Point mutations in a nanobody directed at the small subunit of molybdopterin converting factor

The site on this Peptococcaceae protein posed a mixed chemical problem. Its strands displayed aromatic and aliphatic side chains, positively charged residues lay close by, and the chain ended in a glycine-rich tail. A binder had to cover the nonpolar surface while accommodating the charges beside it. All structures and binding effects described here were predicted by computation, and none was measured in the laboratory.

Target sequence: MTVKIQVKFFAQLAIQTGCRSCTLEVPNNFYQAIEVIGARFNLPAKEKLGTYYSILINGKGYSYGLADNYELKDEDTLAFVPILSGG

Starting nanobody sequence: QVQLQESGGGLVQAGGSLRLSCAVSGSSFRIDAVDWYRQAPGKQRELVASLILGSYELYADSVKGRFTITRDNAKNTVYLQMNSLKPEDTAVYYCHAYIVLASDPGNVYDYWGQGTQVTVSS

Structure prediction before any mutation:
Amino acid sequence: MTVKIQVKFFAQLAIQTGCRSCTLEVPNNFYQAIEVIGARFNLPAKEKLGTYYSILINGKGYSYGLADNYELKDEDTLAFVPILSGG
Amino acid sequence: QVQLQESGGGLVQAGGSLRLSCAVSGSSFRIDAVDWYRQAPGKQRELVASLILGSYELYADSVKGRFTITRDNAKNTVYLQMNSLKPEDTAVYYCHAYIVLASDPGNVYDYWGQGTQVTVSS
Repeated sequence: MTVKIQVKFFAQLAIQTGCRSCTLEVPNNFYQAIEVIGARFNLPAKEKLGTYYSILINGKGYSYGLADNYELKDEDTLAFVPILSGG
Repeated sequence: QVQLQESGGGLVQAGGSLRLSCAVSGSSFRIDAVDWYRQAPGKQRELVASLILGSYELYADSVKGRFTITRDNAKNTVYLQMNSLKPEDTAVYYCHAYIVLASDPGNVYDYWGQGTQVTVSS
């Protein structure tokens, strides 16, 4: 089952992907959606979630347990934010 | 059109504080995110802090615990409170915003301010 969502990229991710805001059809399963988005925009696969980037679902931070149970809905927003590493 | 104006920079002694402001002006827009970048002489511009989708805050490790980003929604102004300043914080600070225009709601545009100098003396 697919849903139509808004995908947003911030900071260097916006530059890397060329997408500040894009509408995309994805599976309603969160991790399958991440695989589709990663393939579409040449992002690291889901195993880089939490090390390279983090995700906000409708403005709320990603949580592994909650994300595992979350089913994406039409008009949801997934926002990709970089993980900021300090020196 | 949308314009960003930084203010609040200046000279301060180490251990001191400054509050930078980024006022976003224009007609019929929403702010998706505001970033603060800084650039020291001879260095690459680096991301310092971001306020994303109204409330999600990100900070570079070098400023965590010392800097706080906040927003006054009524004024469309984002602040960077900088405490416990160090000489290493000396840089030009730039605000950068992702903006959705009411006239073009399917797209996000980015805007830069002109920068404000922060100098921290030892």

Residues were numbered sequentially along each chain, without an antibody numbering scheme. Each mutant carried one mutation and was compared with the template, the best design up to that point.

The first mutant carried V to P at position 108 in CDR3, where the valine rested against target R20 and S21. With this mutation, the predicted association seemed to deteriorate. No reliable complex was obtained. Proline restricts the backbone and lacks an amide hydrogen, which may have disturbed the loop's approach to the target.

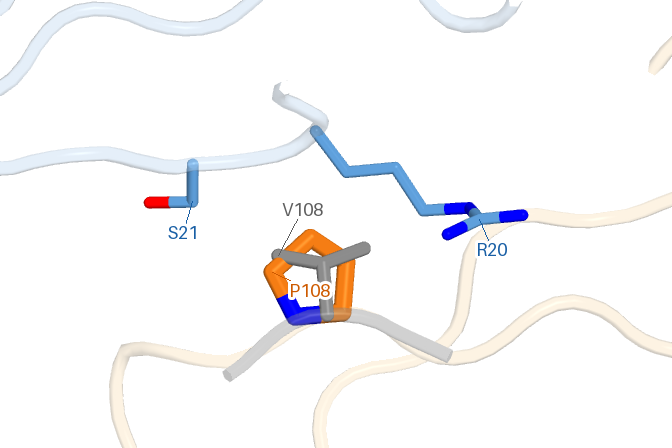
V to P at position 108 near target R20 and S21, with the old side chain in gray, the new one in orange and target residues in blue. Only one of the repeated predictions is pictured each time, with dashes for its possible hydrogen bonds; the discussion ignores those that don't recur across predictions.

The same valine, against target R20 and S21, was next changed from V to Y. This yielded a binder predicted to grip the target less firmly than the template. Its placement was also uncertain, and the large ring may not have fitted where a compact side chain had.

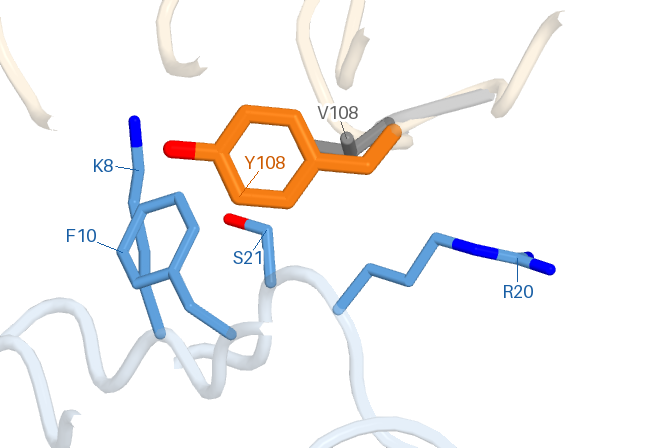
V to Y at position 108, overlaid on the template's pose, with target K8, F10, R20 and S21.

In CDR2, L to F at position 53 replaced a leucine that touched target F10 and G59. The predicted binding outlook was positive. The phenylalanine kept those contacts and also reached target L56 and A79, so its broad ring probably covered the nonpolar strand surface more fully. This mutant became the template.

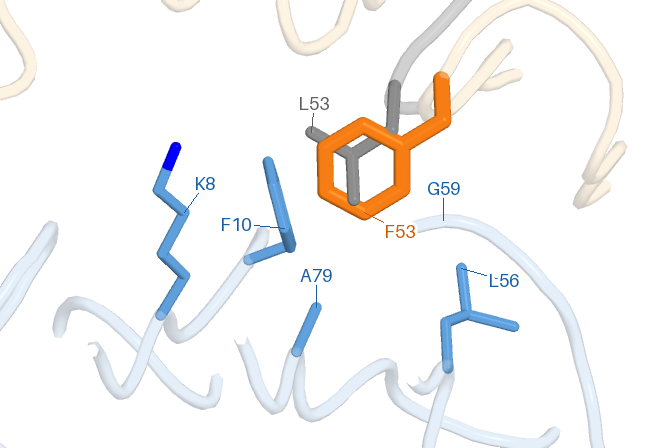
L to F at position 53, with target K8, F10, L56, G59 and A79.

D to N at position 110 altered a CDR3 aspartate that lay against target R20 and formed a salt bridge with it. The modelled association seemed to deteriorate sharply, and no dependable pose emerged. Asparagine is similar in size but neutral, which pointed to the lost charge as the cause.

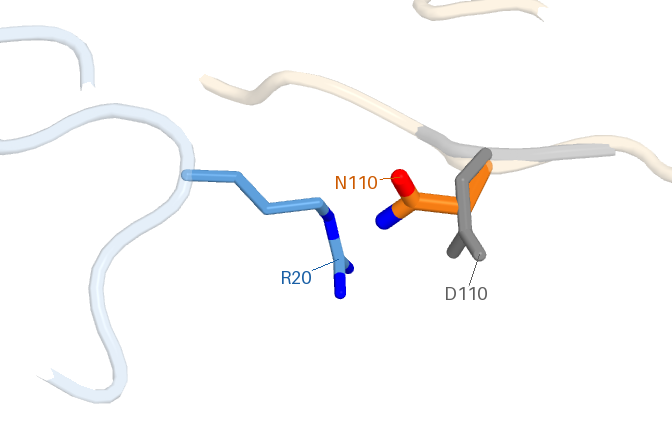
D to N at position 110, overlaid on the template's pose, with target R20.

I to M at position 52 changed a CDR2 residue that sat against target F10 and V81. The resulting binder was expected to grip far less firmly than the template, and it could not be placed with confidence. Methionine is also nonpolar, but its longer, unbranched chain may have matched this spot poorly.

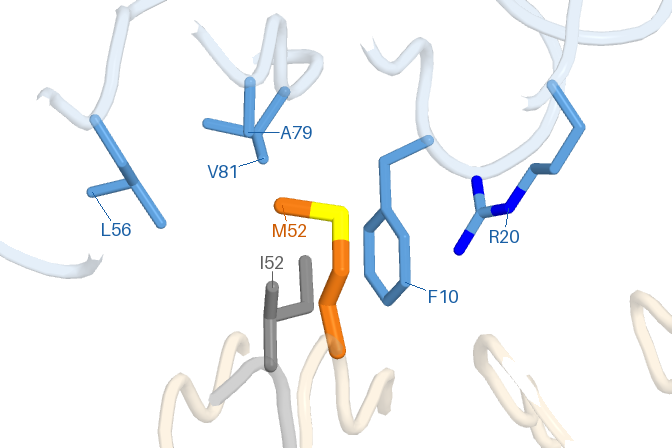
I to M at position 52, with target F10, R20, L56, A79 and V81.

In CDR1, A to F at position 33 enlarged a residue in contact with target F10. The computed outlook for binding was strongly negative, with no well-defined complex. Since a methyl group already reached the target's ring, there was probably no room for a second ring.

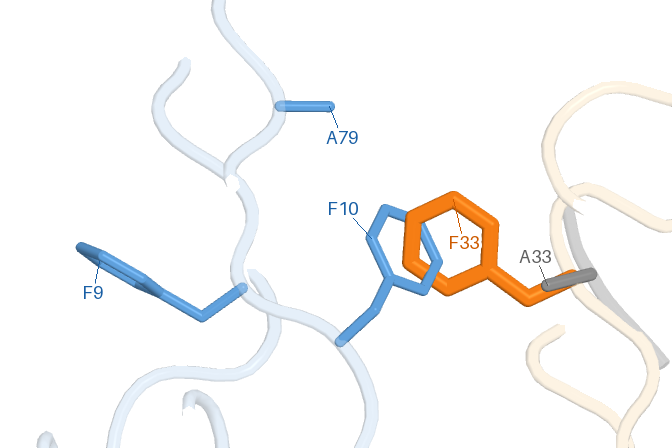
A to F at position 33, overlaid on the template's pose, with target F9, F10 and A79.

The neighboring mutation, D to P at position 32, removed an aspartate that formed a salt bridge with target K8 and leaned on target F10. The predicted association seemed to worsen greatly, and the pose became uncertain. Loss of the charge pair, distortion of CDR1 by proline, or both could have been responsible.

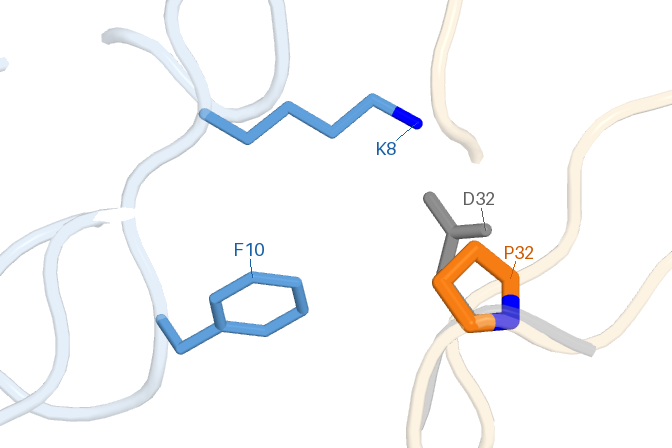
D to P at position 32, overlaid on the template's pose, with target K8 and F10.

L to I at position 58 exchanged a CDR2 leucine, which in the template touched target P82 and L84, for its isomer. This gave a binder predicted to grip more firmly. The isoleucine retained both neighbors and added target V81, suggesting that branching nearer the backbone suited this nonpolar stretch. The mutant became the template and carried F53 forward.

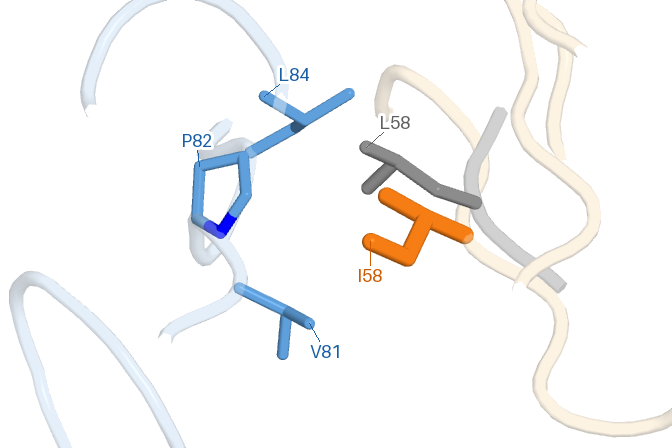
L to I at position 58, with target V81, P82 and L84.

Y to D at position 98 replaced a CDR3 tyrosine that contacted target F10, A14 and R20 and hydrogen bonded to the backbone of target A11. The predicted binding outlook was strongly positive. The aspartate gave up the ring's contacts and formed a salt bridge with target R20, while a backbone hydrogen bond between binder V108 and that arginine was lost. A second carboxylate at the arginine, alongside binder D110, apparently outweighed these losses. D98 joined F53 and I58 in the template.

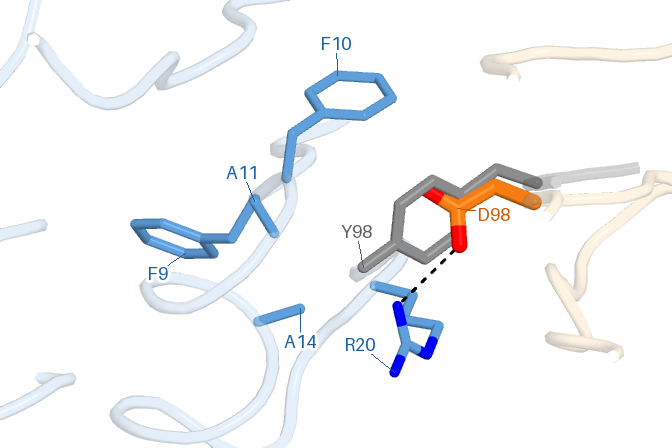
Y to D at position 98, with target F9, F10, A11, A14 and R20.

Y to D at position 56 made the same exchange in CDR2, where the tyrosine lay on target L56 and V81. Here the modelled association seemed to deteriorate severely, leaving no trustworthy pose. These aliphatic neighbors offered no countercharge, so the aspartate probably sacrificed nonpolar packing for nothing in return.

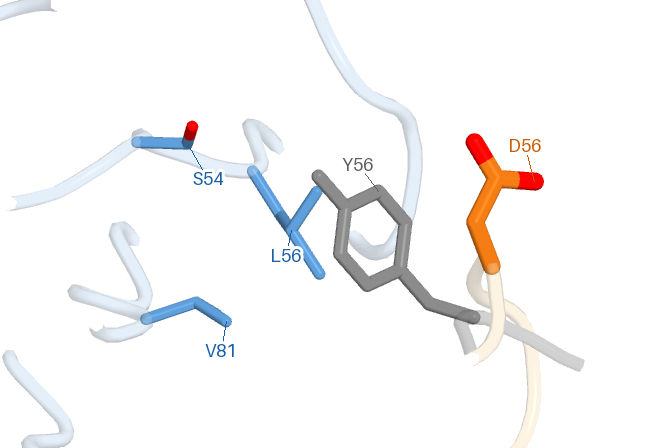
Y to D at position 56, overlaid on the template's pose, with target S54, L56 and V81.

H to W at position 96 enlarged a histidine at the base of CDR3 that only grazed target R20. The mutant was predicted to hold the target far less firmly than the template and had no reliable placement. The slight original contact did not explain this, although the indole may have crowded the arginine or the binder's own loop.

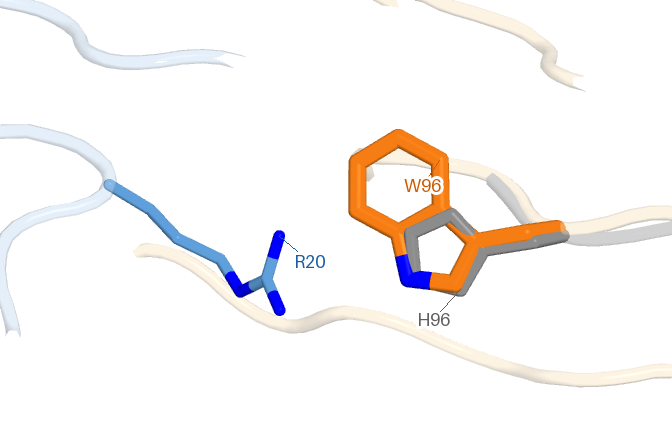
H to W at position 96, overlaid on the template's pose, with target R20.

Y to F at position 59 removed the hydroxyl from a CDR2 residue in marginal contact with target L84. The computed binding outlook was neutral. The phenylalanine made the same faint contact, suggesting that the hydroxyl contributed little. The template was retained.

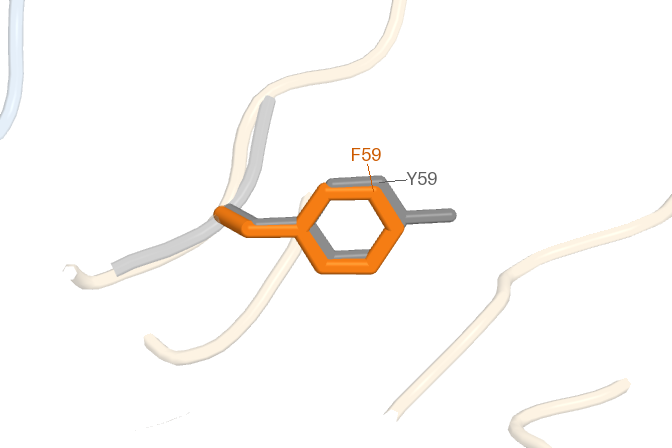
Y to F at position 59, with no target residue near enough to be drawn.

D to N at position 98 neutralized the recently introduced aspartate, which was paired with target R20. With this mutation, the predicted association seemed to weaken markedly. The asparagine formed no salt bridge and merely brushed target F10. The earlier gain was therefore more plausibly due to negative charge than to simple removal of the tyrosine's bulk.

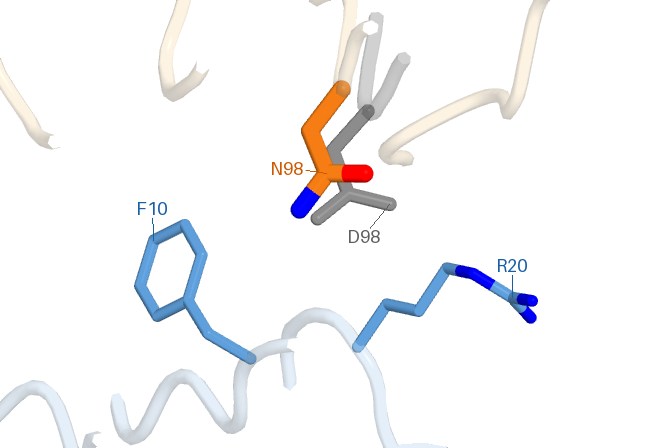
D to N at position 98, with target F10 and R20.

D to F at position 110 put a ring in place of the other aspartate paired with target R20. This produced a binder expected to grip much less firmly, with no dependable pose. Aromatic rings can stack against arginine, but the results for both asparagine and phenylalanine suggested that this position needed the charge.

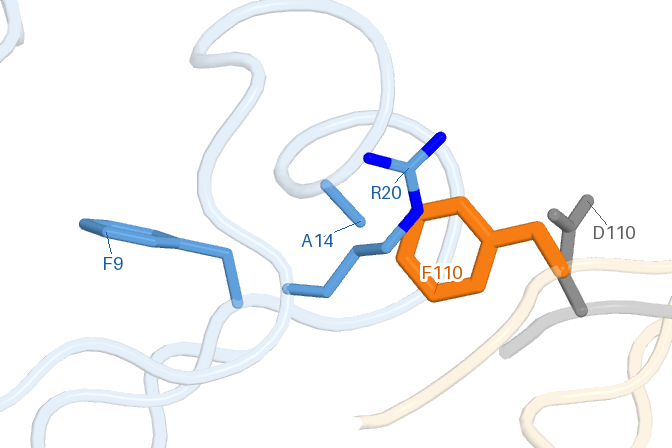
D to F at position 110, with target F9, A14 and R20.

G to H at position 106 added a side chain to a CDR3 glycine that lightly touched target Q6 and S21. The predicted outlook for binding was neutral. Backbone hydrogen bonds to those two target residues appeared but brought no clear benefit, perhaps because water satisfied these peripheral groups equally well. The template was unchanged.

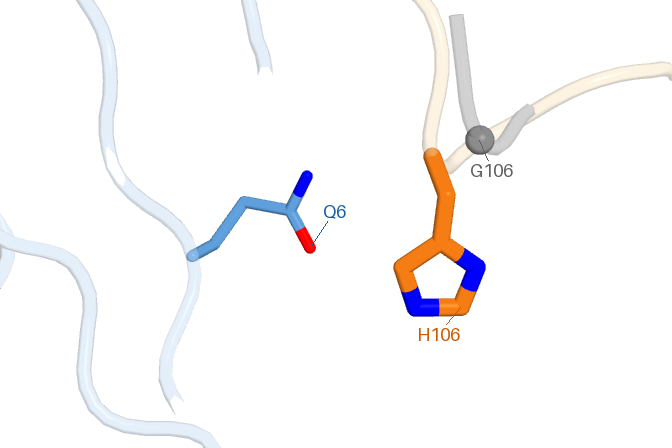
G to H at position 106, with target Q6.

The same glycine, at the fringe of target Q6 and S21, was then changed from G to R. The modelled association seemed to hold. The arginine only skimmed target Q6, S21 and T23, consistent with an exposed position that tolerated large side chains without gaining from them. Glycine was kept.

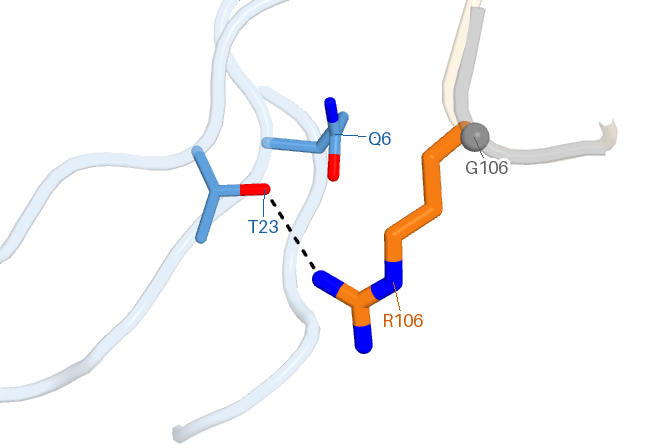
G to R at position 106, with target Q6 and T23.

I to V at position 52 shortened the isoleucine lying against target F10 and V81. This yielded a binder predicted to grip about as firmly as the template, which stayed in place. Valine preserved both contacts. Together with the methionine result, this suggested that a compact, beta-branched shape mattered more than the extra carbon.

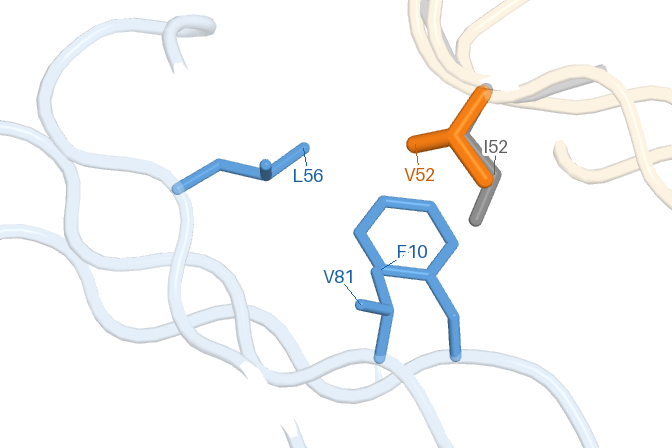
I to V at position 52, with target F10, L56 and V81.

The best design overall combined L to F at position 53, L to I at position 58 and Y to D at position 98. It was predicted to bind far better than the starting nanobody, and its interface was modelled with confidence.

Final nanobody sequence: QVQLQESGGGLVQAGGSLRLSCAVSGSSFRIDAVDWYRQAPGKQRELVASLIFGSYEIYADSVKGRFTITRDNAKNTVYLQMNSLKPEDTAVYYCHADIVLASDPGNVYDYWGQGTQVTVSS

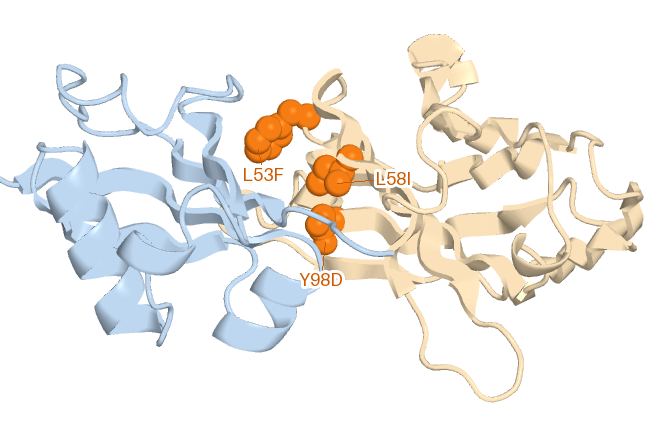
The final complex, with the target in pale blue, the binder in pale orange and the side chains that differ from the start as orange spheres.

Overall, the predictions favored a closely fitted nonpolar patch flanked by acidic residues. Target R20 was best met by aspartates at both binder positions 98 and 110, and target K8 paired with binder D32. The nonpolar surface of target F10, L56, A79, V81, P82 and L84 favored a small residue at binder position 33, isoleucine or valine at 52, aromatic rings at 53 and 56, and isoleucine at 58. Binder L47, D61 and S62 met the target's tail but were not varied, while positions 59 and 106 tolerated the changes tried. The changes to avoid, by these predictions, were neutralizing either partner of target R20, placing an acid at 56 or methionine at 52, introducing proline at 32 or 108, and adding bulky rings at 33, 96 or 108.